# Designing an antibody against a bacterial DUF3173 protein

Our target is a bacterial DUF3173 domain-containing protein: MITVTKKDLIALGYGTSFAADIIREAKKLMISKGHTYYQSRKLDRVPREAVEELLGIRFQDGQAECTSCTPM

Our starting antibody Fv, with heavy (H:) and light (L:) chains numbered sequentially and target residues left unprefixed, is: VH: QVQLQQSGPELVKPGASVKISCKASGYTFTSYNMNWVKQRPGQGLEWIGRIDPDDGYTNYSEKFKGKATLTADKSSSTAYMHLSSLTSVDSAVYFCARDDQPYGLTSTFGYWGQGTSVTVSS VL: DILLTQSPAILSVSPGERVSLSCRASQSVNNIFHWYQQRTNGSPRPLIKYATTLESGIPSRFSGSGSGTDFTLNINSVESEDIADYFCQQRYGGPSTFGAGTKLELK

Folding the sequences together gives this model.
Amino acid sequence: MITVTKKDLIALGYGTSFAADIIREAKKLMISKGHTYYQSRKLDRVPREAVEELLGIRFQDGQAECTSCTPM
Amino acid sequence: QVQLQQSGPELVKPGASVKISCKASGYTFTSYNMNWVKQRPGQGLEWIGRIDPDDGYTNYSEKFKGKATLTADKSSSTAYMHLSSLTSVDSAVYFCARDDQPYGLTSTFGYWGQGTSVTVSS
Amino acid sequence: DILLTQSPAILSVSPGERVSLSCRASQSVNNIFHWYQQRTNGSPRPLIKYATTLESGIPSRFSGSGSGTDFTLNINSVESEDIADYFCQQRYGGPSTFGAGTKLELK
């Protein structure tokens, strides 16, 4: 499973505050699916699939730190 | 049925403060973010900020930092916006608007209150 | 902040006409872009989500197109109930922003 951090989102061009919001909301999404591991405030990353679902985009294969993502 | 019922019109003097309420019903209040939006007469819409009612986390548009303060009361399912140090540019209709989805950072604002008119007059 | 520029500011049409409303973003917002309708004395309501997806209950005469920076709302045969203000919104980056609106009116 490939994960996404705040730094990855900033590298993709998201603002710092919005990148933080994306990570926060992706954790909430994972908790809603029964993955209580994501309740940890120290956890700094979320599954790529959670971010993709949240934003309605697909990261390109081989771009775990994606510098350019195309919406679906 | 999802409803957002806002408090009534406010007529206030410059320098005063107001607190607008937005009472939610028909859904689980703590599961959806609540947004606030400003509309001046004949003008477009401006996003003020957002609150997560579950833990009180807020995010504000830079323009409204220091002007607006968002709070939520879980026990009454009511979101509040406090506007301080009012001047004529603050005269507007203010809406609360709920995200369409529980994890709706990118979704539409699916449900809107009826709006609260604030008029600042000397 | 991402600026959304709507044009024209006012659009006067006859019933049955096809109209196109434009919204341009100052930088790419991908498809994280929505259209709202607001009738006189009403609250905004979602019309089109994610640039192209029609909201439930919205008539099929409405459609949306575009991605990135240039977006269009089409009404293929305007009806009197379509007289309203139309706003675009982005939620892609930074604070969410709206366009200033296009007022659609009948001749």

Every structure here is modelled, and every binding effect is predicted from those models rather than measured.

## Step 1: H:Tyr57 to Phe, H:Tyr103 to Phe, H:Leu105 to Thr

This variant scores below the start. Originally, H:Tyr57 in CDR-H2 hydrogen-bonds to Asp21, while in CDR-H3, H:Tyr103 hydrogen-bonds to Ser32 and H:Leu105 rests against Phe18 and Ile22. Removing hydroxyls and hydrophobic bulk plausibly costs grip, but the new binding mode is uncertain.

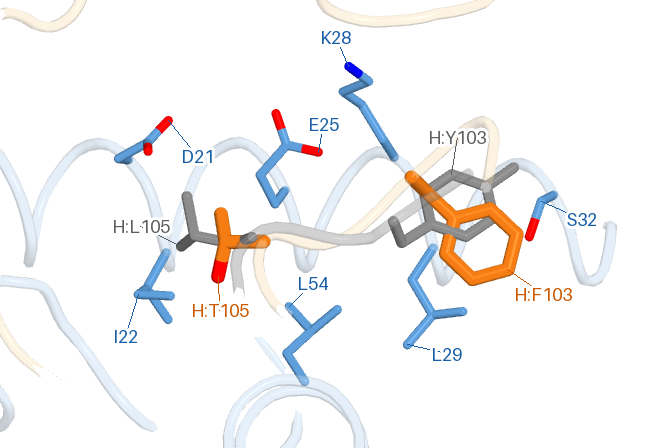
H:Tyr103 to Phe and H:Leu105 to Thr near Ile22, Leu29 and Ser32, with old side chains gray, new ones orange and target residues blue. In every panel, a dashed line is a polar contact in that particular model; some don't hold up in repeat predictions, and the text doesn't count them.

## Step 2: H:Asp52 to Glu, L:Ile32 to Tyr

These mutations are expected to help, giving us a new lead. In CDR-H2, glutamate keeps the salt bridges to Arg24 and Lys28. In CDR-L1, isoleucine only grazes Leu55, whereas the larger tyrosine presses against it and hydrogen-bonds to its backbone. Either mutation could contribute.

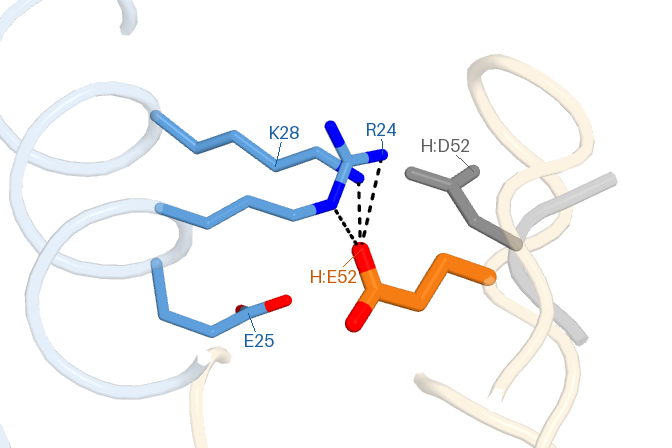
H:Asp52 to Glu beside Arg24, Glu25 and Lys28.

## Step 3: H:Thr106 to Asn, L:Tyr50 to Phe

The pair scores far below the current lead. H:Thr106 in CDR-H3 only brushes Leu54 and Leu55, and L:Tyr50 in CDR-L2 has no consistent partner. The variant cannot be placed reliably, and these contacts don't explain the drop.

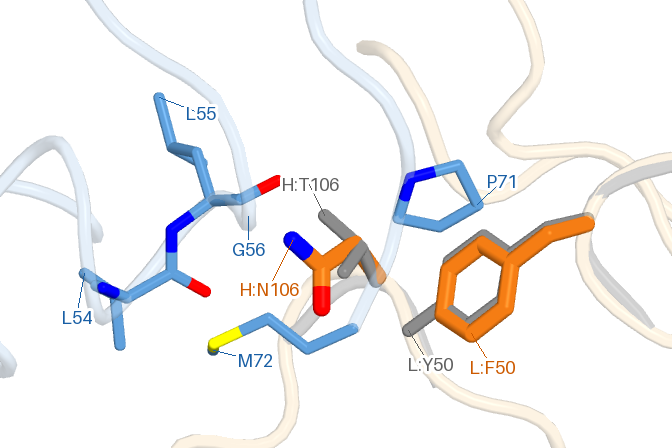
H:Thr106 to Asn and L:Tyr50 to Phe, overlaid on the earlier pose near Leu55 and Pro71.

## Step 4: H:Leu105 to Ile, H:Thr106 to Val, L:Tyr92 to Ala

The predicted effect is strongly negative, with no dependable structure. Isoleucine branches closer to the backbone than leucine and may fit Phe18 and Ile22 poorly. Valine removes a hydroxyl, and alanine removes the CDR-L3 ring lying against Tyr14.

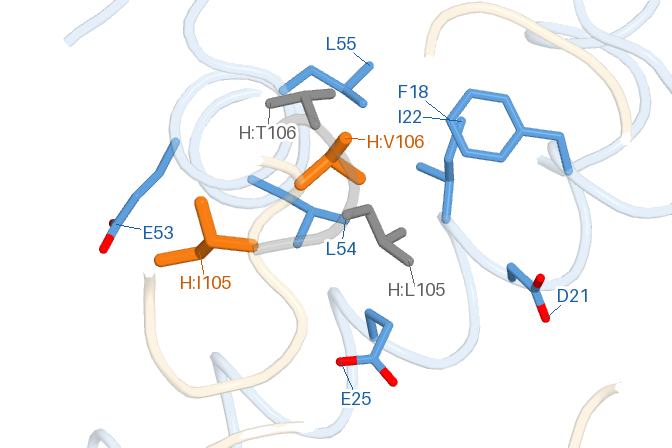
H:Leu105 to Ile and H:Thr106 to Val, overlaid on the earlier pose near Phe18, Ile22 and Leu55.

## Step 5: H:Glu52 to Lys, H:Asp55 to Tyr, L:Gly93 to Phe

We come out far behind in the prediction. Both CDR-H2 acids pair with Arg24 and Lys28, so reversing one charge and removing the other probably spoils that attraction. Phenylalanine also adds bulk where CDR-L3 skims Phe18. No clear binding mode emerges.

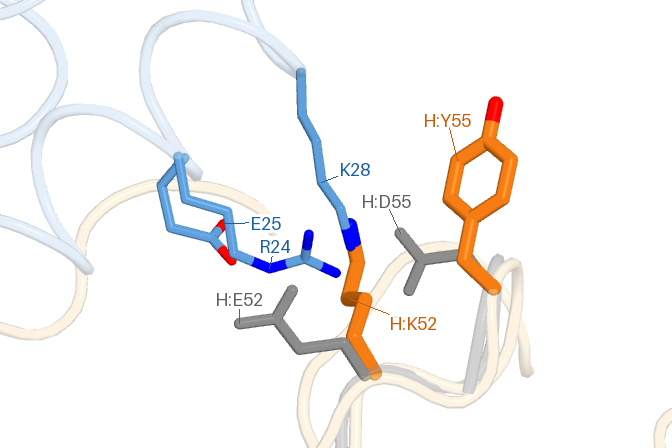
H:Glu52 to Lys and H:Asp55 to Tyr, overlaid on the earlier pose beside Arg24 and Lys28.

## Step 6: L:Phe33 to Leu, L:Tyr92 to Ala, L:Gly94 to Ile

This trio scores far above the current lead and replaces it. In CDR-L3, glycine hardly reaches Phe18, but isoleucine settles against Ser17, Phe18 and Asp21, plausibly burying more surface. Alanine gives up most contact with Tyr14, so that ring seems dispensable here. L:Leu33 in CDR-L1, like its predecessor, makes no steady contact.

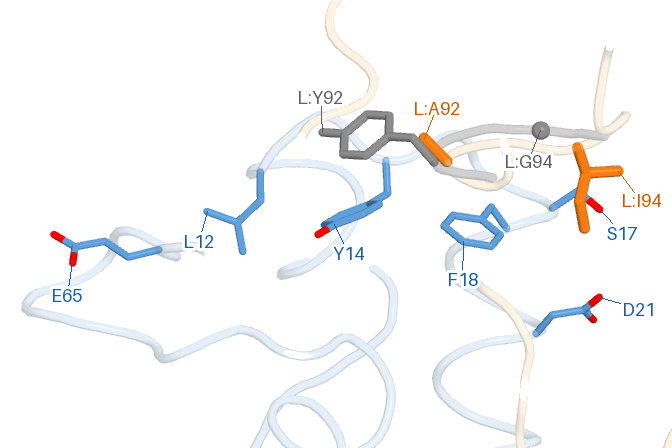
L:Gly94 to Ile and L:Tyr92 to Ala near Tyr14, Ser17, Phe18 and Asp21.

## Step 7: H:Glu52 to Asp, H:Gln101 to Leu, L:Pro95 to Ser

The variant comes out ahead in the prediction, and we carry it forward. Aspartate loses the position's salt bridges and lies against like-charged Glu25. However, Glu25 gains a hydrogen bond from H:Asn33 and a salt bridge from H:Arg50, which may compensate. H:Leu101 in CDR-H3 newly brushes Glu53 through Gly56, while L:Ser95 in CDR-L3 finds no regular partner.

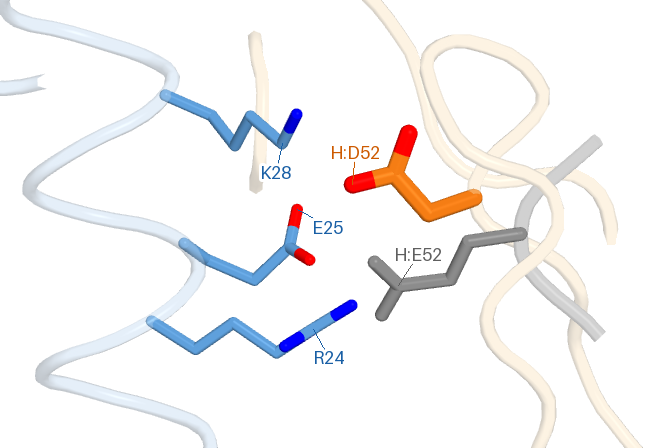
H:Glu52 to Asp beside Arg24, Glu25 and Lys28.

## Step 8: H:Leu101 to Lys, H:Thr106 to Val, L:Gly93 to Ser

These mutations are expected to hurt badly. In the current lead, H:Thr106 touches Phe18 and Leu55 and hydrogen-bonds to the Leu55 backbone. Valine, similar in shape but lacking the hydroxyl, keeps only the packing against Leu55. Lysine loses leucine's light contacts, serine still skims Phe18, and H:Asn33 releases Glu25.

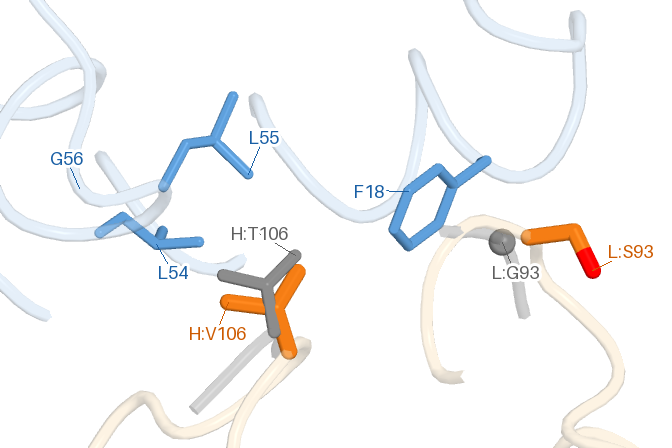
H:Thr106 to Val and L:Gly93 to Ser near Phe18 and Leu55.

## Step 9: H:Thr106 to His, L:Asn31 to Arg, L:Ile94 to Gln

Here the design scores well below the current lead, and its placement is unreliable. Histidine may crowd Leu55, arginine replaces a CDR-L1 residue bonded to the Cys69 backbone, and glutamine puts a polar group where isoleucine covers Phe18.

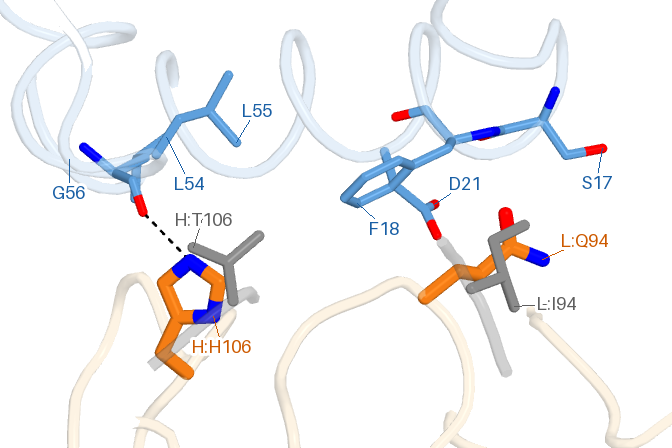
L:Ile94 to Gln and H:Thr106 to His near Ser17, Phe18 and Leu55.

## Step 10: H:Arg50 to Ser, H:Tyr103 to Val

The prediction puts this pair far behind, without a settled pose. H:Arg50 in CDR-H2 bridges Asp21 and Glu25, and H:Tyr103 lies along Glu25, Lys28, Leu29 and Ser32. Serine lacks the charge, and valine probably lacks the reach.

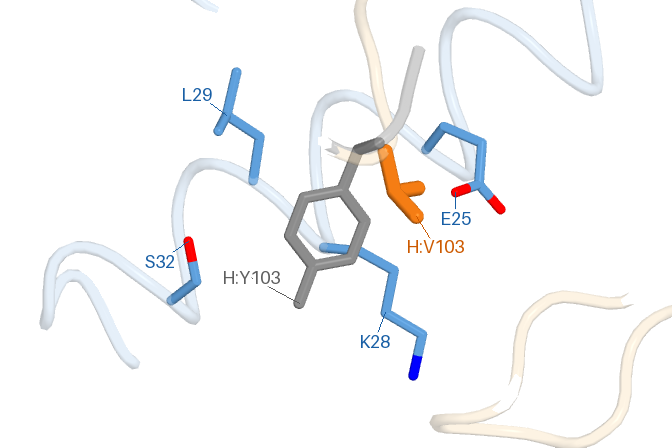
H:Tyr103 to Val, overlaid on the earlier pose near Lys28, Leu29 and Ser32.

## Step 11: H:Tyr103 to Ser, L:Tyr32 to Pro

We see a large negative predicted effect. Serine removes the broad ring covering the target helix. Proline removes a tyrosine that now contacts Ile57 and hydrogen-bonds to Tyr14, and may distort CDR-L1. The resulting complex is poorly defined.

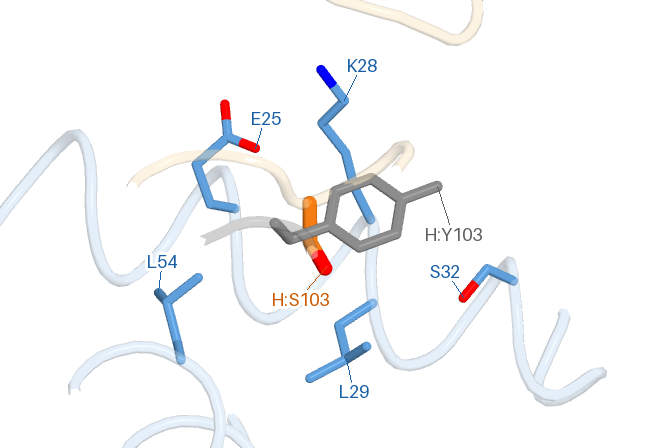
H:Tyr103 to Ser near Lys28, Leu29 and Ser32.

## Step 12: H:Asn59 to His, H:Thr106 to Asp, L:Ile94 to Met

This combination scores far below the current lead, and the modelled antibody binds differently. Histidine loses the CDR-H2 hydrogen bond to Asp21. Aspartate leaves Phe18 and Leu55 to pair with Lys7, near like-charged Asp44, while methionine moves to Tyr37, Leu43 and Arg45. The new contacts apparently cannot replace the old.

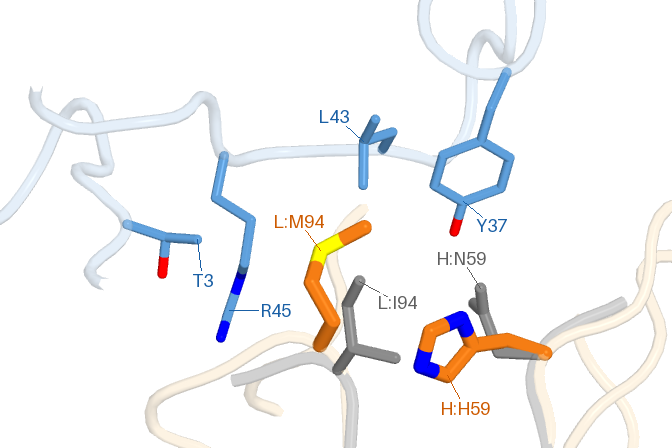
L:Ile94 to Met and H:Asn59 to His, with the old binder overlaid on the new pose near Tyr37, Leu43 and Arg45.

## Step 13: H:Tyr57 to Lys, H:Pro102 to Ile

Together these are expected to hurt considerably. Tyrosine hydrogen-bonds to Asp21 and leans on Arg24. Lysine forms a salt bridge with Asp21, but sits beside positive Arg24, where repulsion may offset it. Isoleucine in CDR-H3 increases contact with Leu29, yet Glu25 loses its bonds to H:Asn33 and H:Arg50.

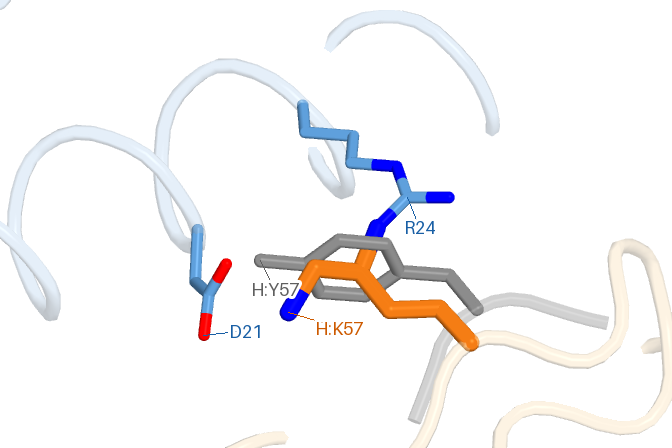
H:Tyr57 to Lys beside Asp21 and Arg24.

## Step 14: H:Asn33 to Tyr, H:Asp54 to Glu, L:Tyr32 to Ala

The variant falls far behind in the prediction, with its orientation unresolved. Tyrosine may be too large where H:Asn33 in CDR-H1 bonds to Glu25. Glutamate lengthens a CDR-H2 residue resting on Lys28, and alanine removes the ring against Tyr14 and Ile57.

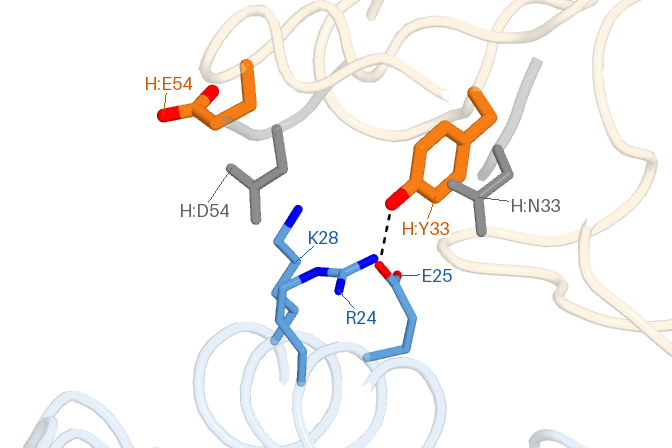
H:Asn33 to Tyr and H:Asp54 to Glu beside Arg24, Glu25 and Lys28.

## Step 15: H:Tyr57 to Ala, H:Gly104 to Asp, H:Thr106 to Asp

The predicted effect is sharply negative. Alanine strips away the side chain serving Asp21 and Arg24, while the CDR-H3 aspartates would likely bury charge against Leu54 and Leu55. Without a trustworthy structure, this remains inference.

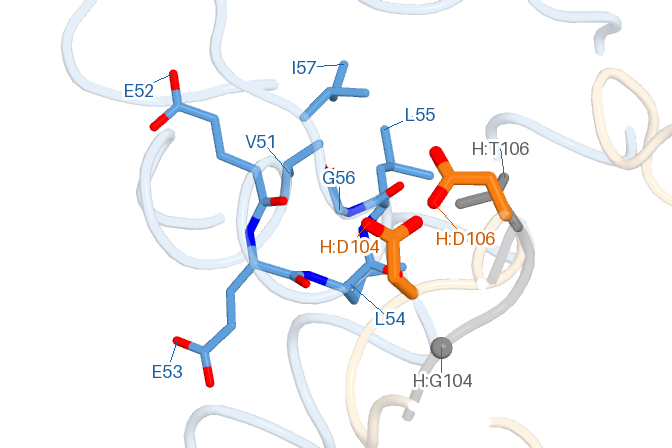
H:Thr106 to Asp and H:Gly104 to Asp, overlaid on the earlier pose near Glu53, Leu54 and Leu55.

## What this target wants

The best design comes from step 7 and scores far above the start, with a confidently modelled interface: VH: QVQLQQSGPELVKPGASVKISCKASGYTFTSYNMNWVKQRPGQGLEWIGRIDPDDGYTNYSEKFKGKATLTADKSSSTAYMHLSSLTSVDSAVYFCARDDLPYGLTSTFGYWGQGTSVTVSS VL: DILLTQSPAILSVSPGERVSLSCRASQSVNNYLHWYQQRTNGSPRPLIKYATTLESGIPSRFSGSGSGTDFTLNINSVESEDIADYFCQQRAGISSTFGAGTKLELK

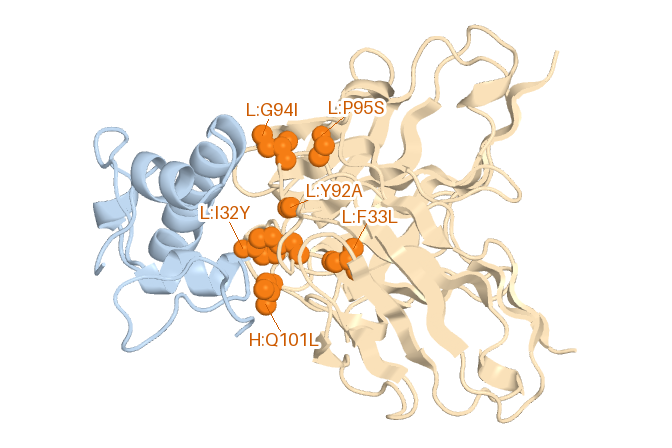
The final complex, with the target pale blue, the binder pale orange and side chains differing from the start as orange spheres.

Because mutations always come in groups, our lessons about single positions are inferences.

Along the charged helix, the predictions favor matched partners: positive H:Arg50 for Asp21 and Glu25, negative H:Asp55 for Arg24 and Lys28, and neutral hydrogen bonders at H:Asn33, H:Tyr57 and H:Asn59.

Around Phe18, they favor hydrophobic H:Leu105 and L:Ile94, with small, polar H:Thr106 bonding to the Leu55 backbone. Tyrosines cover the flanks: H:Tyr103 at Leu29, L:Tyr32 at Tyr14 and Ile57, and L:Tyr50 from Leu55 to Ile57 and at Pro71.

They favor keeping those rings, and avoiding positive charge beside Arg24, acids against Leu54 and Leu55, and substitutes for H:Thr106.